The target was a type II toxin-antitoxin system RelE/ParE family toxin from Bacteroides.

Target sequence: MVKNISYTAEFTAEFKRLKKKYRSLEDDFLQLLKSLSENPIQGNSLPLQMRKVRMGIKSKGKGTRGGARVIIRYSIVDDILRFIYIYDKSEMGNVSTDFLSAILKEVDN

Starting binder, an 81-residue minibinder: MRFATAEEVRAKLEERLRESGDTVPWSAAISVRYPRPGGRPIITITPPSEADGEEQDAIARLVVRAMLLDADDLSEYAPAE

The predicted pose of the binder on its target:
């Protein structure tokens, strides 16, 4: 298990919004969080030591959806798993590095 | 008071987590810091160094509860925009 778990205000705002949209979101994230706590090196690499991890959304939808994408940053030195942002793939195809960099300015320091 | 101190945020968050009624292993530490004045706080949860499967589940639930409460508790400090 990682030694530290951190999250941004942007992550919590989007998480709460998506939870209102998808009643399974809390359980879906709980499963992902446990997986990342044991192995924080998952998903696709992004700049600035971030990673994009796929998360299924098990709500009342029929058929397979893209689910959500969770942006994390893992610091090996401090053993900190940071949740940077979450977005619904069906609302948003991708997130820009500039947007994520702005969030990281709030985290770094 | 628009800018609560880190300890005020930590204490409020801990209070709200206890009120949620979930079984929480309070061996996990909650820390709060402000990376810049007037900004939003960064909340870090530090699990105990050893945790069995049941304790790991409880810690994961603690993290989720903290995230859900964070949006409500943010009204006590000046969220940007």

All structures and effects on binding described here were computed rather than measured, and they may be mistaken.

Binding-wise, the L13Y mutant was predicted to be impaired. Leu13, in the binder's first helix, had no persistent contact with the target, and the tyrosine only grazed the target's Tyr7. The contacts did not explain the loss, though a bulkier, more polar ring may have fitted less comfortably within the binder itself. The starting design remained the current lead.

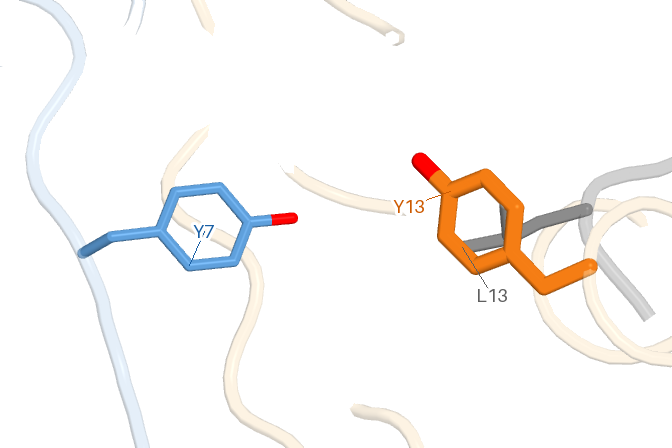
L13Y near the target's Tyr7, with the old binder laid onto the new pose, the old side chain in gray, the new one in orange and target residues in blue. In every panel, a dashed line is a polar contact in that particular model; some don't hold up in repeat predictions, and the text doesn't count them.

The binder with P47I was expected to bind more avidly than the current lead. Position 47 lay in the loop just beyond the binder's second strand, which ran alongside the target's N-terminal strand. Pro47 had rested against the target's Met1. Ile47 kept that contact, reached the target's Ile5 and formed a main-chain hydrogen bond with its Lys3. Nearby, the binder's Thr44 gained a hydrogen bond to the target's Ser6, and Thr46 settled against Lys3. Proline has no amide hydrogen to donate, so replacing it probably let the strand pairing extend while adding hydrophobic contact. P47I was carried forward.

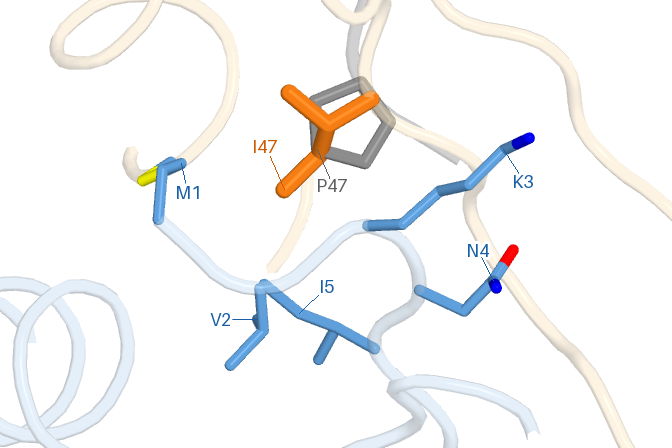
P47I beside the target's Met1, Val2, Lys3, Asn4 and Ile5.

For the D57W mutant, the predicted verdict was a poorer binder. Asp57, on the binder's second helix, had formed a salt bridge with the target's Lys34. Tryptophan lay against Lys34 and the target's Leu30 but could not pair with the charge. Farther along the helix, Val64 and Met67 lost touch with the target's Phe15 and Phe83, respectively. The added nonpolar surface apparently did not repay these losses, and Asp57 stayed.

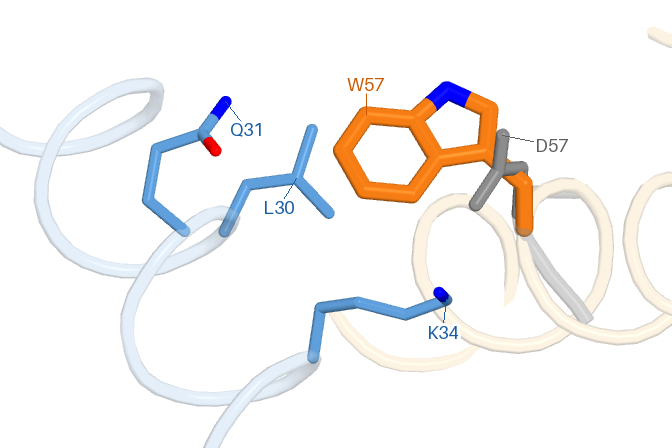
D57W with the target's Leu30, Gln31 and Lys34.

Next came A60L, which tended to improve binding in the model. Ala60, about a turn along the same helix, faced Leu33 and Lys34 on a helix of the target. Leucine kept both contacts and extended to the target's Ser37. It suits a helix well, and it probably filled space against Leu33 and the aliphatic stem of Lys34 that a methyl group had left open. A60L joined the current lead.

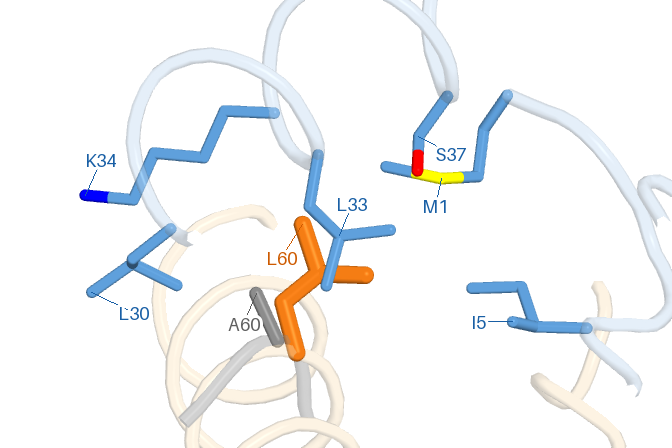
A60L among the target's Met1, Ile5, Leu30, Leu33, Lys34 and Ser37.

Taken as a whole, the I47P/Q56R/L60A mutant was predicted to bind less tightly than the current lead. Restoring proline removed the main-chain hydrogen bond to the target's Lys3, and restoring alanine gave up the contact with its Ser37. Arg56, on the binder's second helix, touched the target's Met1 as glutamine had and added a salt bridge to its Glu38. The two reversions offered a plausible explanation, given the earlier mutants, but the arginine's own effect could not be separated from theirs. None of these substitutions was kept.

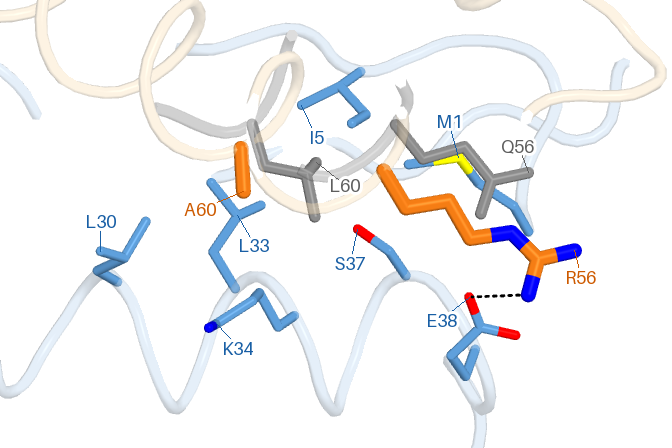
L60A and Q56R with the target's Met1, Ile5, Leu30, Leu33, Lys34, Ser37 and Glu38.

With T44M adopted, the model suggested, the target would be held more tightly. Thr44, on the binder's second strand, had lain against the target's Asn4 and Ser6 and hydrogen-bonded to the serine. Methionine gave up that bond, kept both neighbors and reached Ile80 on another strand of the target. A long, flexible, nonpolar side chain may have been a useful trade for the hydroxyl in this design. T44M was carried forward.

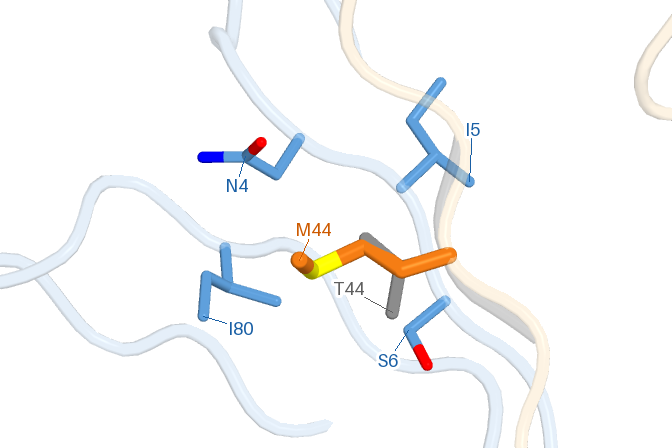
T44M with the target's Asn4, Ile5, Ser6 and Ile80.

In terms of predicted binding, the L68W mutant was weakened. Leu68, late in the binder's second helix, had fitted against the target's Phe15, Lys19 and Glu26. Tryptophan kept Lys19 and picked up Lys16 but lost Phe15 and Glu26, suggesting that the indole was too large for the leucine's niche. New salt bridges from the binder's Arg65 to Glu26 and Asp72 to Lys16 did not appear to compensate. Leu68 was retained.

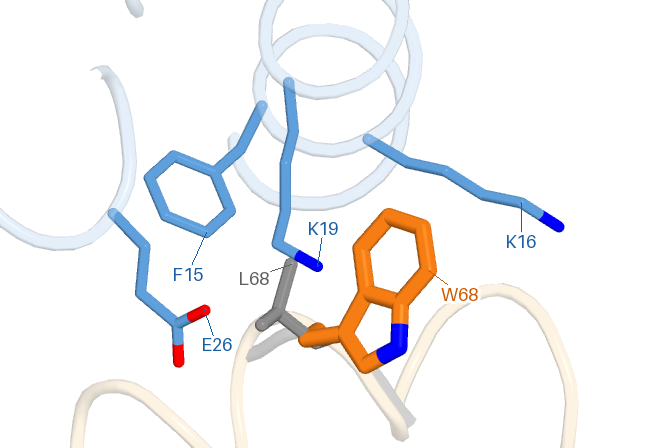
L68W with the target's Phe15, Lys16, Lys19 and Glu26.

The binder with I47D was expected to bind far less avidly than the current lead. Aspartate preserved both the contact with the target's Met1 and the main-chain hydrogen bond to its Lys3, so that bond alone was not enough. The likely cost was placing a carboxylate, which is expensive to strip of water, in the nonpolar surroundings of Met1 and Ile5. The binder's second helix also shifted its contacts, gaining some with the target's Met1 and Lys34 but losing Ser37, Phe15 and Phe83. Ile47 stayed.

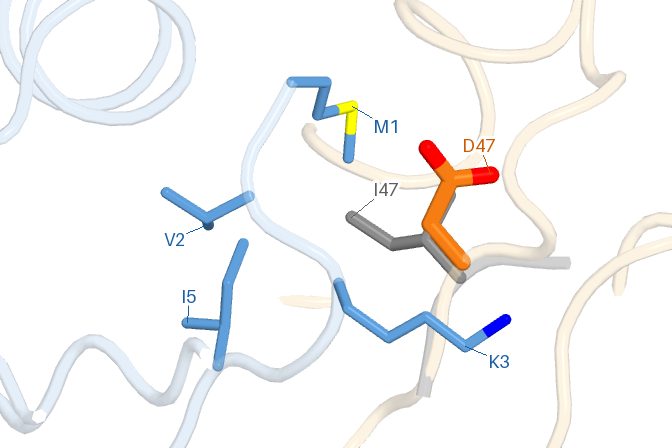
I47D with the target's Met1, Val2, Lys3 and Ile5.

For I43V, the computed verdict was an equivalent binder. On the binder's second strand, either residue lay against the target's Tyr7 and used its backbone to hydrogen-bond with Ser6 and Tyr7. Both are beta-branched and comfortable in a strand, so isoleucine's extra carbon seemed dispensable. The current lead was unchanged.

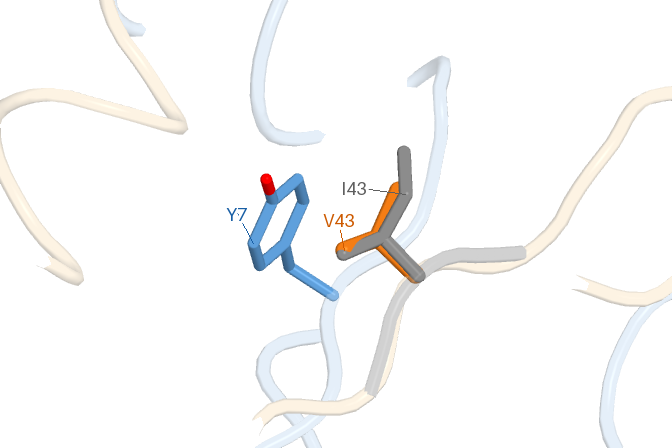
I43V beside the target's Tyr7.

Then came I45V/A66T/D70Y, which tended to strengthen predicted binding. Val45 preserved the second strand's main-chain hydrogen bond with the target's Ile5. On the binder's second helix, Ala66 had only brushed the target's Tyr7, whereas Thr66 hydrogen-bonded to it. Asp70 had made just a glancing contact with the target's Lys16, whereas Tyr70 spread its ring over Tyr7, Ala9 and Thr12. The binder's Ala71 also met Thr12, although Leu60 and Val64 lost the target's Ser37 and Leu30, respectively. Better coverage around Tyr7 was a plausible source of the gain, but no substitution could be credited individually. All three were carried forward.

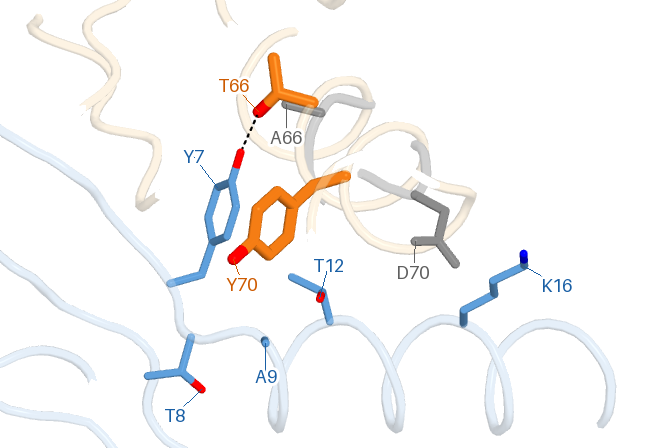
D70Y and A66T with the target's Tyr7, Thr8, Ala9, Thr12 and Lys16.

Taken alone on this new background, I43V was predicted to bind about as tightly as the current lead. Valine again kept the backbone hydrogen bond to the target's Ser6 and the contact with its Tyr7. Elsewhere, the binder's Arg36 no longer lay against the target's Glu106, with no evident cost. Ile43 remained.

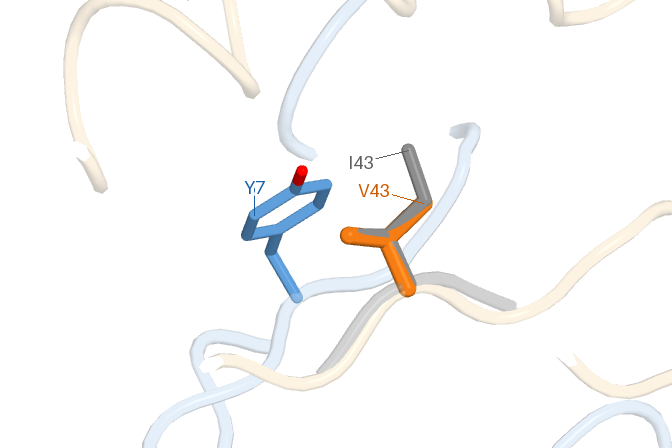
I43V next to the target's Tyr7.

With the reversion M44T, the target was expected to be held about equally tightly. Threonine touched the target's Asn4 but lost Ser6 and Ile80, while the binder's Arg33 gained a hydrogen bond to the backbone of the target's Val107. Methionine's earlier advantage thus seemed to depend on the surrounding design, and the contact with Ile80 did not look essential. Met44 stayed in the current lead.

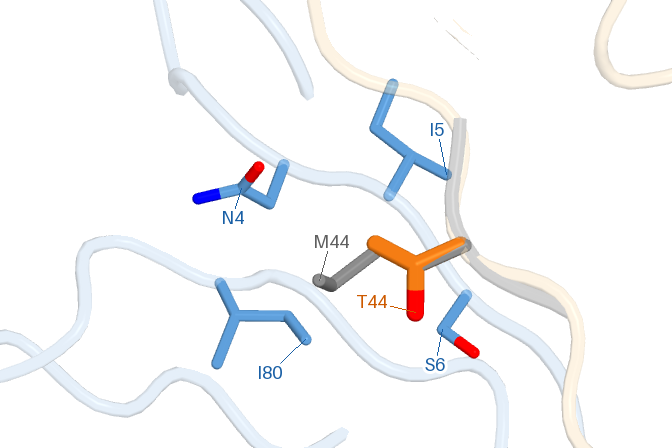
M44T with the target's Asn4, Ile5, Ser6 and Ile80.

Binding-wise, the I47V mutant was computed to be essentially unchanged. Valine kept the contact with the target's Met1 and the main-chain bond to its Lys3. Set beside proline and aspartate, this suggested that the position needed both a free backbone amide and a nonpolar side chain, with some latitude in size. Ile47 was retained.

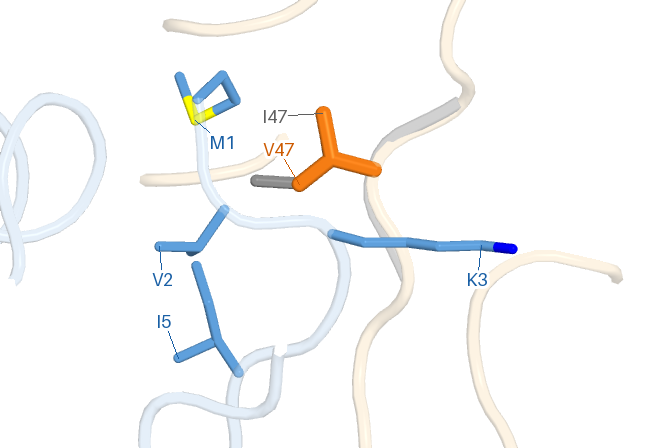
I47V with the target's Met1, Val2, Lys3 and Ile5.

The binder with A51P was predicted to bind about as avidly as the current lead. Ala51, in the loop leading to the binder's second helix, had no lasting contact with the target. Proline touched the target's Met1, and the binder's Gln56 gained a hydrogen bond to its Glu38. These additions at the rim were perhaps too exposed to matter, and the substitution was not kept.

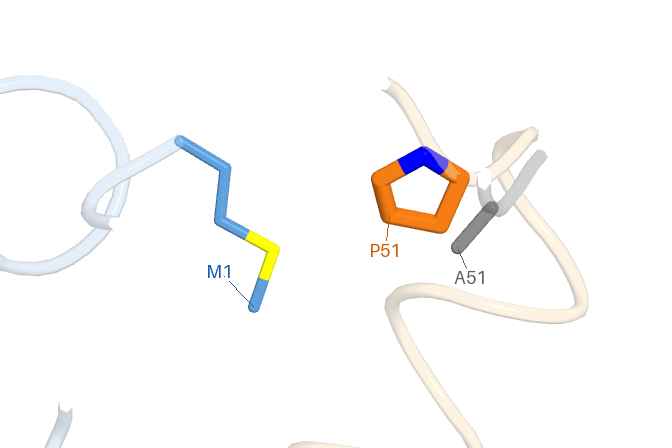
A51P near the target's Met1.

For R61K, the model's verdict was a comparable binder. Arginine and lysine both lay against the target's Leu30 from the binder's second helix. The contact presumably came from the aliphatic stem, which either residue could supply while keeping a positive charge. Arg61 stayed.

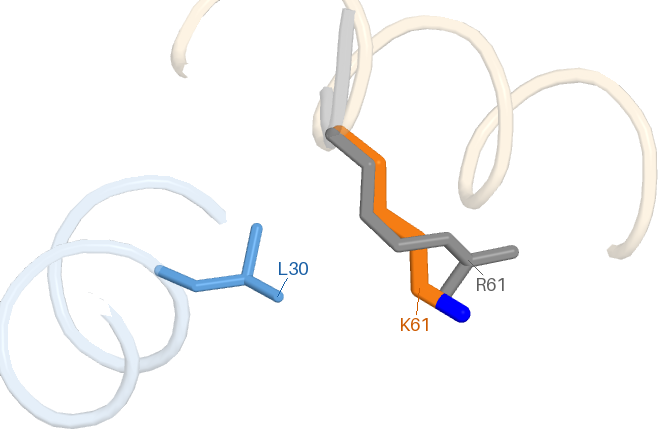
R61K beside the target's Leu30.

Then came M44T/D57E/E76D, which tended to leave predicted binding alone. Thr44 again kept only the target's Asn4, and Glu57 preserved the salt bridge to its Lys34. Position 76, in the binder's C-terminal loop, had no sustained target contact with either acid. The result was consistent with charge mattering more than length at position 57, though that substitution was not tested alone. None of the three was adopted.

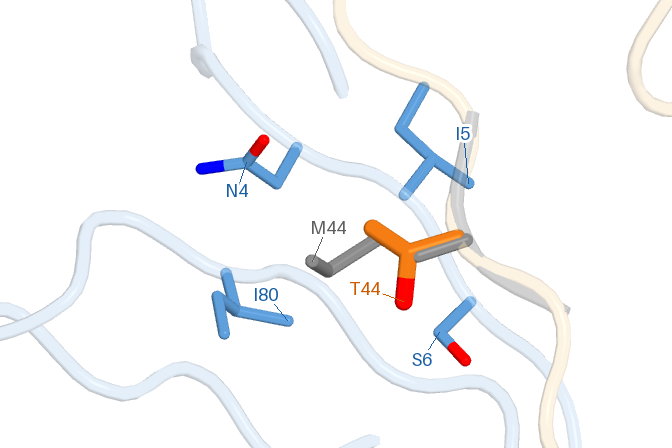
M44T with the target's Asn4, Ile5, Ser6 and Ile80.

The best design overall carried T44M/I45V/P47I/A60L/A66T/D70Y. It was predicted to bind far better than the starting design, and its interface was modelled with confidence.

Final binder: MRFATAEEVRAKLEERLRESGDTVPWSAAISVRYPRPGGRPIIMVTIPSEADGEEQDAILRLVVRTMLLYADDLSEYAPAE

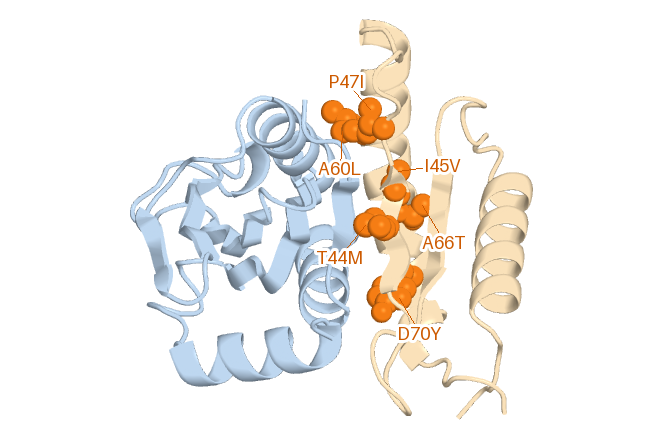
The final complex, with the target in pale blue, the binder in pale orange and the side chains that differ from the start as orange spheres.

The predictions favored a binder that paired a strand with the target's Lys3 to Tyr7 and laid a helix across the neighboring hydrophobic surface. Along the strand, binder positions 43, 45 and 47 supplied backbone hydrogen bonds. Isoleucine or valine served at 43 and 47, and methionine at 44 helped in one background but was interchangeable with threonine in a later one.

On the binder's helix, the predictions favored leucine at 60 against the target's Leu33, leucine at 68 against its Phe15, and an acid at 57 opposite its Lys34, with either arginine or lysine at 61. Thr66 and Tyr70, around the target's Tyr7, were supported only as a group with Val45. The binder's Val63, Val64 and Met67 covered the target's Ile5, Phe11, Phe15, Phe29 and Leu33 between them, but were never varied. The substitutions to avoid, on these predictions, were proline and especially aspartate at 47, tryptophan at 57 or 68, and tyrosine at 13.